# Fitting a minibinder to a Nonomuraea oxidoreductase

An exposed strand edge, a largely hydrophobic helical face and a proline-rich loop form the surface that this minibinder covers. They belong to an SDR family NAD(P)-dependent oxidoreductase from Nonomuraea, possibly just one domain of it.

Target sequence: MNTDLNGRVVLVTGASTGIGAAIARAYGREGARVAITCRNNPDSAGKVAADAEASGGQAYVVRLDLEDLPTIDRAVAAVAERWGGIDVLVANAVRWGGDGPPDPGIRFEDVPLREWEAMINANLVGTAASVRAVARTAPAVLVDD

Starting binder: SRRRFPFRVIVASLDPDGEYGLTLYVEGNKAIFDVFFRGYTFRFELDLDTLKIVRAELIRREN

In silico complex, binder last:
Amino acid sequence: MNTDLNGRVVLVTGASTGIGAAIARAYGREGARVAITCRNNPDSAGKVAADAEASGGQAYVVRLDLEDLPTIDRAVAAVAERWGGIDVLVANAVRWGGDGPPDPGIRFEDVPLREWEAMINANLVGTAASVRAVARTAPAVLVDD
Amino acid sequence: SRRRFPFRVIVASLDPDGEYGLTLYVEGNKAIFDVFFRGYTFRFELDLDTLKIVRAELIRREN
Repeated sequence: MNTDLNGRVVLVTGASTGIGAAIARAYGREGARVAITCRNNPDSAGKVAADAEASGGQAYVVRLDLEDLPTIDRAVAAVAERWGGIDVLVANAVRWGGDGPPDPGIRFEDVPLREWEAMINANLVGTAASVRAVARTAPAVLVDD
Repeated sequence: SRRRFPFRVIVASLDPDGEYGLTLYVEGNKAIFDVFFRGYTFRFELDLDTLKIVRAELIRREN
């Protein structure tokens, strides 16, 4: 049990279902203030939020779409405004382009370029944008080489 | 210069026992991802100011 998280602000992306929801609920049990993001599942995210609050935490549901960079910036800004900052980013959100991950058994070189592009734009660029957005809400800290 | 964040970043694996995975760490002004895909490991380096890939590399093929 990590008591360091009581009162801390934790942003969990992709937290309306699955592993993300479990992580959000666990932080709620630790007394954290948990921002729960979803892309298109606000009812599910609301249920996770209710569970986190019933456990003694605080919760806030916000939309974040890894494929829509403005939603990332807006979500992070809203959380930081609500609770004064973000102490932990749990980068859990994931998006597969089209109908999900490539078929089982397909070789890397046979995955269509469009599917790689969709994966990169959502999972790599979107996650990096999430990190950057949170970093921008913090005081500037520079460390010498 | 090395940039330090006053917040922690945790990346949850997509499927630790499955076909796909993603890890992330930040070094300086770059987000460094290792993408695990069906026995392949690829490393991508993204610049955090531009959000563009500045390096992509096949690290491992286990087949």

All structures and outcomes here are computed predictions, not measured in the laboratory. Each design modifies the reference, the best binder so far, and is compared with it; only a superior design passes on its substitutions. Residues numbered above 63 are the target's, and the rest are the binder's unless stated otherwise.

## The helical face and flanking loops

The first design changes Phe33 to Tyr and Phe37 to Lys. Phe33 rests on the target's Leu124, Thr127 and Ala128, and Phe37 on Pro102, Phe108, Val111 and Trp116. The result is inferior by the score, with no reliable placement of the binder. These greasy sites may resist added polarity, though either substitution could be responsible.

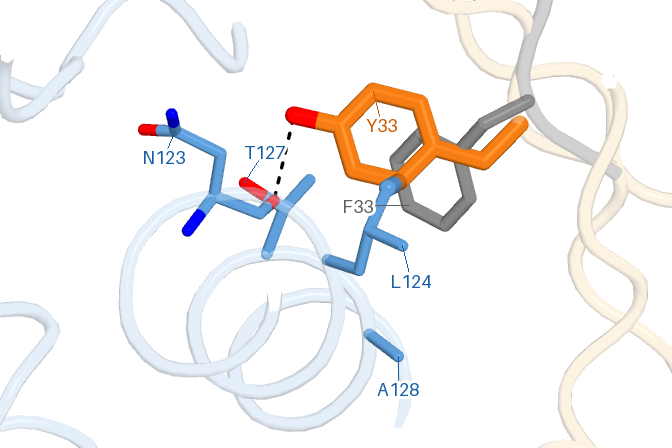
Phe33 to Tyr near Leu124, Thr127 and Ala128, with the old side chain gray, the new orange and target residues blue. These views use one predicted model apiece and draw its polar contacts as dashes; some don't hold up in repeat predictions, and the text doesn't count them.

Next come Phe5 to Met and Tyr40 to Phe, replacing rings that touch Ala135 and Phe108, respectively. The score is essentially unchanged. Met5 only grazes Val131, while Phe40 still meets Phe108, suggesting that the hydroxyl is dispensable.

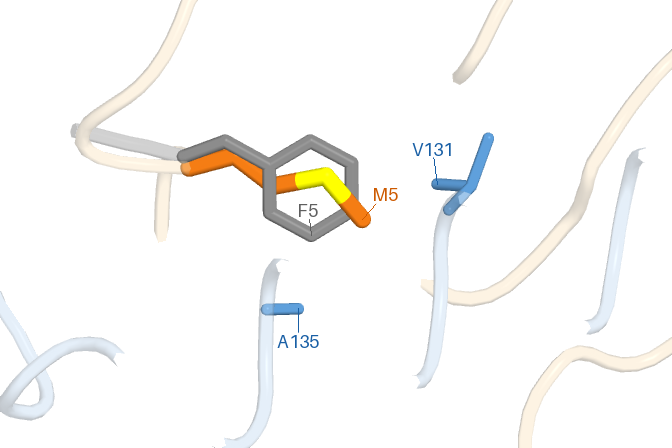
Phe5 to Met beside the target's Val131 and Ala135.

Phe5 to Tyr, again at Ala135, accompanies Arg38 to Tyr, where arginine touches Pro104 and hydrogen-bonds to the Asp103 backbone. Far superior by the score, this design becomes the reference. Tyr5 adds contact with Ala140, Arg2 gains a salt bridge to Asp145, and Tyr38 meets Val111 while taking over Pro102 and Phe108 from Phe37. A ring plausibly suits this nonpolar patch, but neither substitution is tested alone.

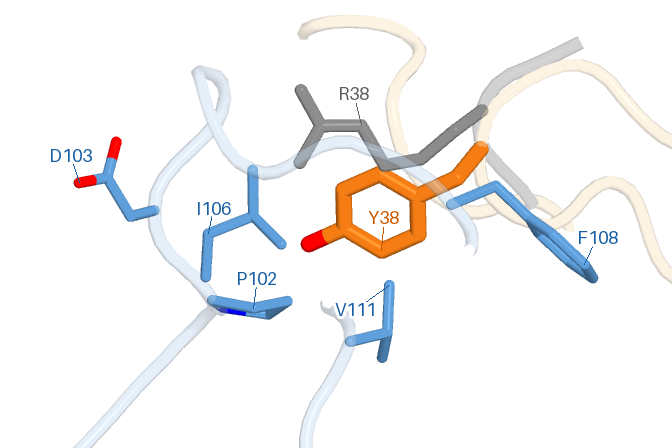
Arg38 to Tyr near Pro102, Phe108 and Val111, with the old binder overlaid on the new pose.

Arg2 to Glu is paired with Ile53 to Lys. Arg2 bonds to Asp145 and the Val143 backbone; Ile53 brushes Ile120. By the score, the pair is far inferior, and no dependable complex emerges. Repulsion from Asp145 or a charge beside Ile120 could be the cause.

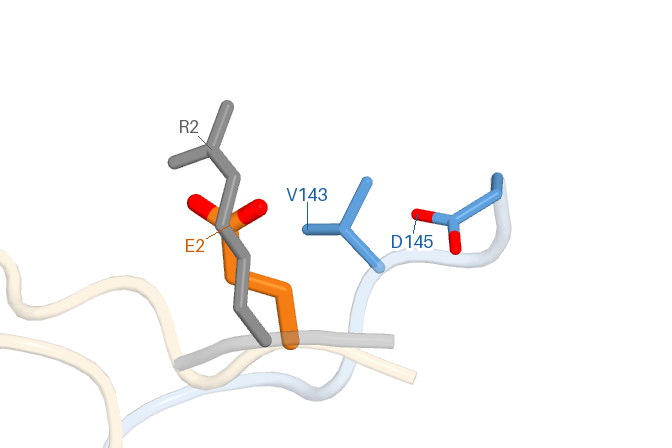
Arg2 to Glu beside the target's Val143 and Asp145.

Tyr20 to Trp and Tyr40 to Trp enlarge two rings. Tyr20 touches Trp96 and Met119 and hydrogen-bonds to Asn123, while Tyr40 leans on Phe108. The design scores about level. Trp20 trades the hydrogen bond for contact with Val94, perhaps an even exchange, and Trp40 keeps Phe108.

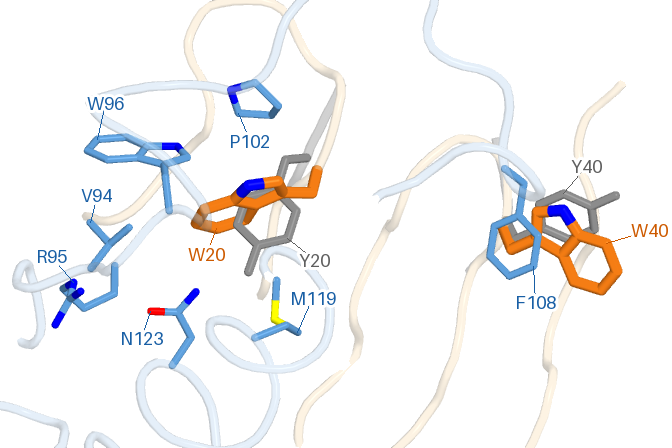
Tyr20 to Trp and Tyr40 to Trp, with Val94, Trp96, Phe108 and Met119.

## Along the strand edge

Tyr5 to Phe comes with Ile10 to Leu. Tyr5 touches Ala135 and Ala140; Ile10 covers Val88 and Val90 while its backbone pairs with Leu89 and Ala91. The score hardly moves. Leu10 preserves those contacts, but Phe5 misses Ala140 and the Arg2 salt bridge disappears. Both losses seem affordable, pointing to Tyr38 as the source of the earlier gain.

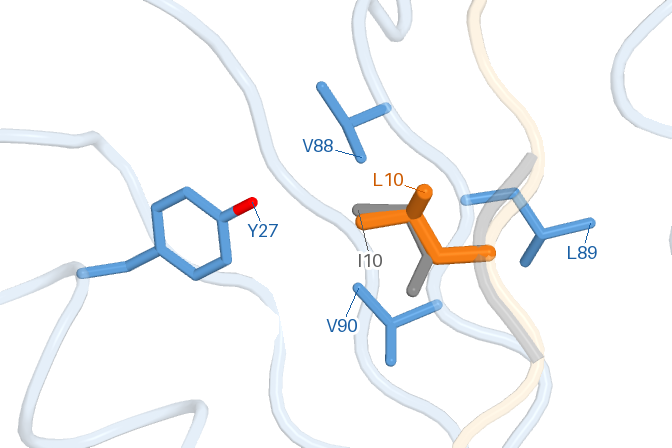
Ile10 to Leu beside the target's Tyr27, Val88 and Val90.

Val9 to Leu and Leu48 to Pro alter two neighbours of Val131, with Leu48 also touching Ala128. This design is far inferior by the score, and its position on the target is uncertain. Proline may distort the binder's loop, although the larger Leu9 could contribute.

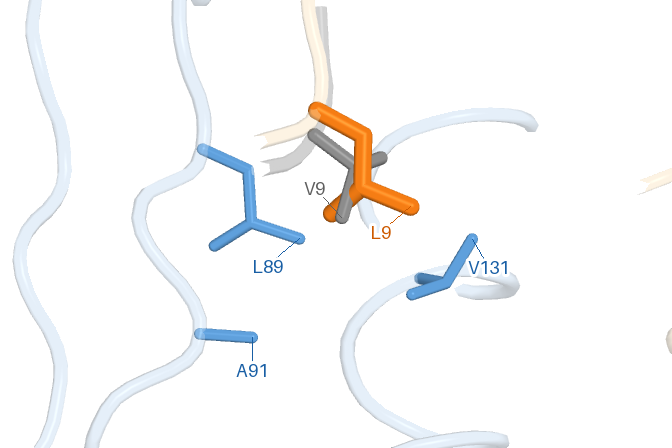
Val9 to Leu near the target's Leu89, Ala91 and Val131.

Ser13 to Gln and Leu14 to Ser replace residues with no consistent target contact in the reference. The design is superior by the score, and both substitutions carry forward. Gln13 lies against Asn92 and Ala93 and hydrogen-bonds to Thr127 and the Ala93 backbone, whereas Ser14 only skims Trp96. Asp17 also gains contact with Pro104. Glutamine's reach, linking a target loop and helix, is the likelier benefit.

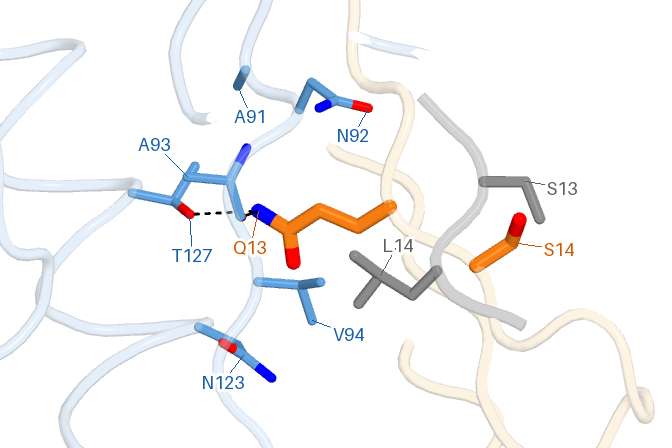
Ser13 to Gln and Leu14 to Ser, with Asn92, Ala93 and Thr127.

Ala12 to Leu joins Phe37 to Tyr. Ala12 pairs with the Ala91 backbone and touches Asn92; Phe37 now sits among Val111, Glu115, Trp116 and Met119. By the score, this is roughly a tie. Leu12 reaches the target's Ile23 and Val90, and Tyr37 bonds to the Glu115 backbone. Gln13 loses its packing against Ala93, which may offset these additions.

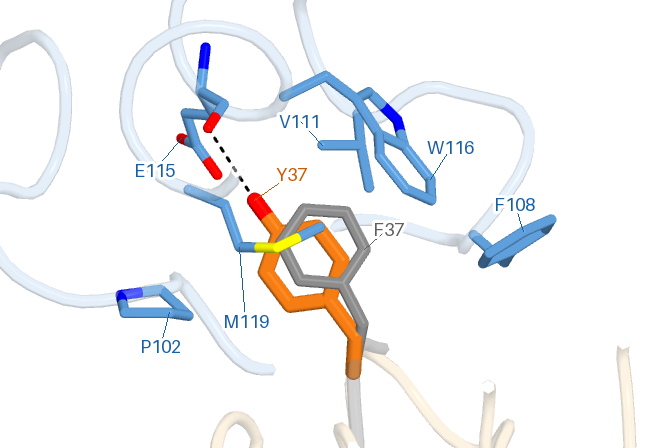
Phe37 to Tyr among Val111, Glu115, Trp116 and Met119.

## Around the target's Trp96

Tyr20 to Trp returns alongside Tyr38 to Leu. Tyr20 engages Trp96 and Asn123, while Tyr38 spans Pro102, Ile106, Phe108 and Val111. The combination proves inferior by the score. Trp20 touches Val94, Trp96 and Pro101, but Leu38 retains only Ile106. Since Trp20 is tolerated in an earlier design, the missing ring at 38 is the stronger suspect.

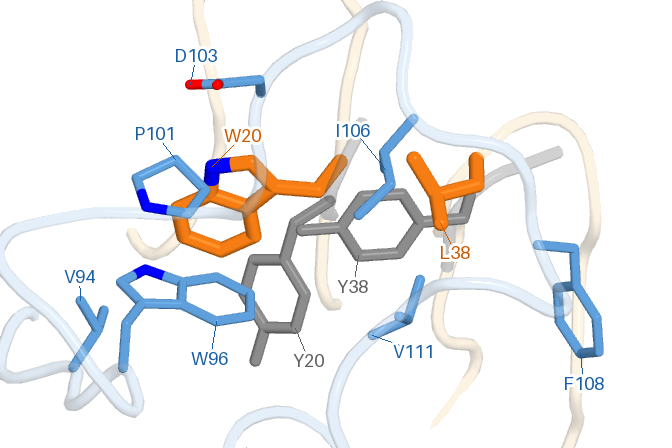
Tyr20 to Trp and Tyr38 to Leu, with Trp96, Ile106 and Phe108.

Tyr20 to Phe removes the hydroxyl near Asn123, and Phe37 to Tyr adds one to the ring against Glu115 and Trp116. The score marks this design as inferior. Phe20 touches Trp96 and Met119, and neither new ring hydrogen-bonds to the target. The lost Asn123 bond, or an unpartnered hydroxyl on Tyr37, may explain the drop.

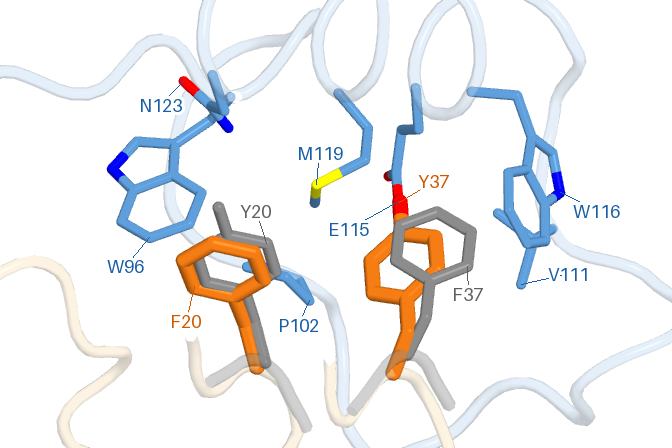
Tyr20 to Phe and Phe37 to Tyr, with Trp96, Trp116 and Asn123.

## Between strand and helix

Phe7 to Ser is combined with Leu22 to Met. Phe7 nestles against Asp87, Val131, Val134 and Ala135; Leu22 lightly contacts Asn123 and Leu124. The outcome is inferior by the score. Met22 settles against Asn123, but Ser7 offers only a hydrogen bond to the Asp87 backbone, probably poor compensation for a large hydrophobic ring.

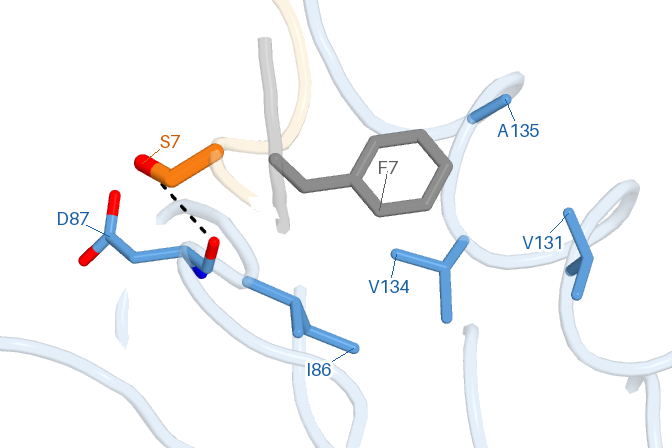
Phe7 to Ser beside Asp87, Val131, Val134 and Ala135.

Ile10 to Val shortens the side chain over Val88 and Val90, while Leu22 to Arg replaces the faint contact with Asn123 and Leu124. By the score, the design is inferior. Val10 loses Val88. Arg22 bonds to Thr127 and the backbones of Ala91, Ala93 and Asn123, but Ala12 and Gln13 lose their bonds to the target backbone. Arginine may be competing for partners already in use.

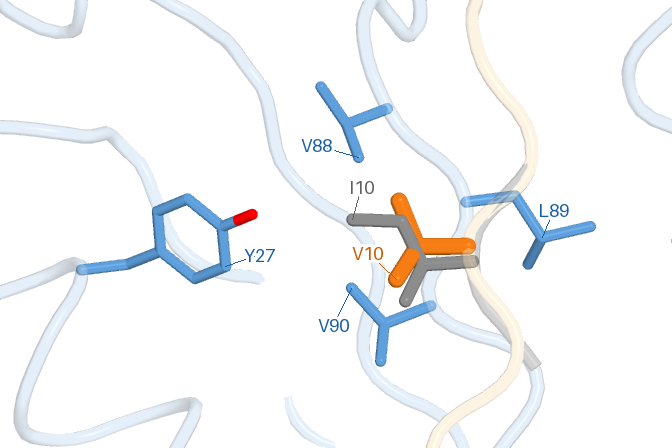
Ile10 to Val beside the target's Tyr27, Val88 and Val90.

## The proline-rich loop and its neighbouring helix

Tyr20 to Thr and Phe37 to Tyr change the ring at Trp96 and Asn123 and the ring at Val111, Glu115, Trp116 and Met119. The result is far inferior by the score. Thr20 keeps only Trp96, and Asp17 leaves Pro104. Tyr37 bonds to the Glu115 backbone, as in the earlier tie, so shrinking residue 20 is the likelier cost.

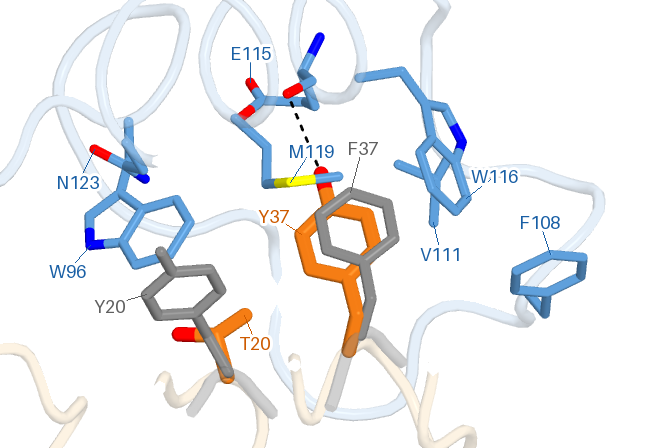
Tyr20 to Thr and Phe37 to Tyr, with Trp96, Glu115 and Asn123.

Phe37 to Ile and Tyr38 to Arg replace adjacent rings, one facing the Trp116 helix and the other the Phe108 loop. The score rates the pair far inferior. Ile37 reaches only Trp116, and Arg38 bonds to the backbone from Pro102 to Pro104 but abandons Ile106, Phe108 and Val111. These polar contacts apparently cannot replace broad aromatic packing.

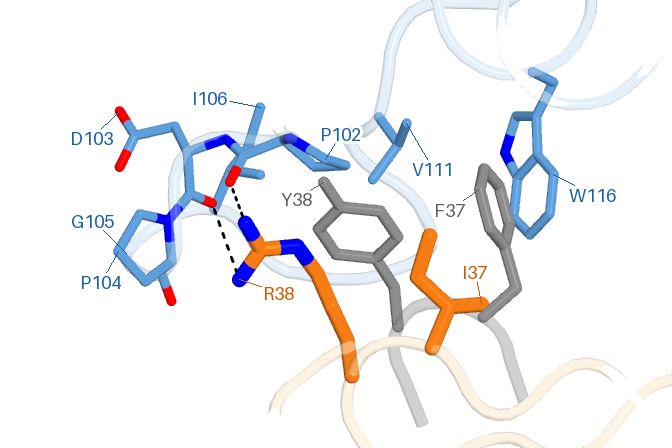
Phe37 to Ile and Tyr38 to Arg, with Pro102, Asp103, Pro104 and Trp116.

Asp15 to Glu, at a contact with Trp96 and Pro101, accompanies Tyr38 to Arg on the Phe108 loop. This design is inferior by the score. Glu15 hydrogen-bonds to Trp96 and Arg38 forms a salt bridge with Glu115, yet position 38 loses Ile106 and Phe108, and Tyr20 its bond to Asn123. Again, lost packing probably outweighs the polar gains.

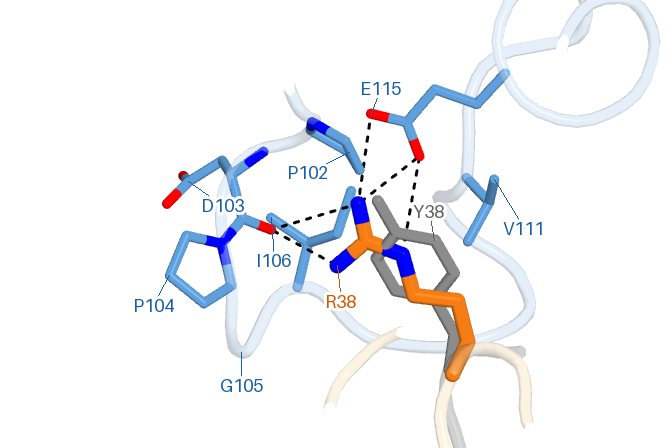
Tyr38 to Arg near Pro102, Asp103, Val111 and Glu115.

## The paired strands and their surroundings

Arg8 to Gly comes with Gln13 to Asp. Arg8 pairs through its backbone with Asp87 and Leu89, while Gln13 links Ala93 and Thr127. The design emerges far inferior by the score. Gly8 keeps the pairing, but Asp13 has no lasting contact, and Val9 loses Val131. Aspartate is probably too short for the link, and glycine may loosen the strand.

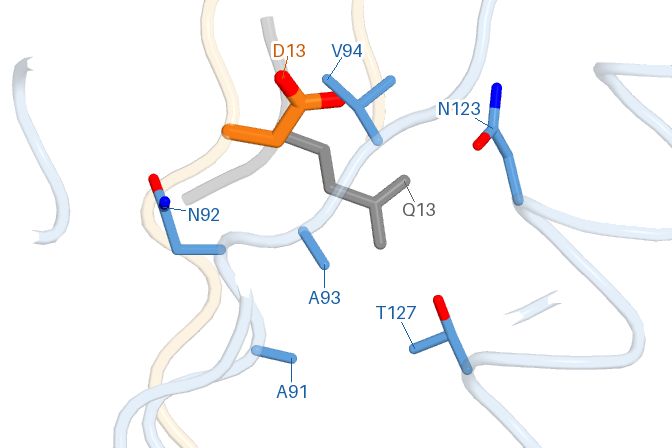
Gln13 to Asp beside Asn92, Ala93 and Thr127.

Val9 to Leu is paired with Val26 to Pro; Val9 rests on Val131, which Val26 scarcely reaches. By the score, the result is inferior. Leu9 keeps Val131 and adds Leu89, Pro26 makes no stable contact, and Ile10 loses Val88. Leucine seems to fit, so proline, which lacks a backbone hydrogen-bond donor, may be disturbing its strand.

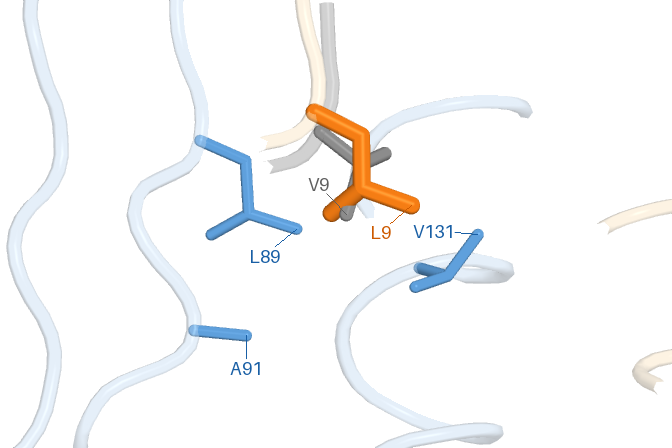
Val9 to Leu with the target's Leu89, Ala91 and Val131.

## The whole interface

The best design, far superior to the start by the score, carries Phe5 to Tyr, Ser13 to Gln, Leu14 to Ser and Arg38 to Tyr. Its interface is predicted with confidence.

Final binder: SRRRYPFRVIVAQSDPDGEYGLTLYVEGNKAIFDVFFYGYTFRFELDLDTLKIVRAELIRREN

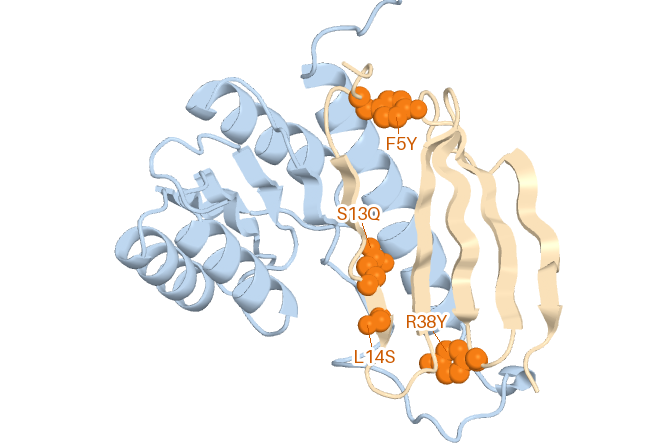
The final complex, with the target pale blue, the binder pale orange and substituted side chains as orange spheres.

The predictions favor a binder that pairs with the target's strand edge through the backbones of residues 8, 10 and 12, with a bulky hydrophobe at 7 and isoleucine or leucine at 10. Phe33, Phe44, Leu46, Leu48 and Leu51 cover the helical face. The preferred side chains elsewhere are glutamine at 13, a large aromatic with a polar group at 20, and rings at 37 and 38, while 5 and 40 are more forgiving.

Because substitutions come in pairs, individual effects remain inferences. Still, predicted binding is best served by avoiding proline at 26 and 48, charges against hydrophobic patches, and new hydrogen bonds gained at the expense of aromatic packing or strand pairing.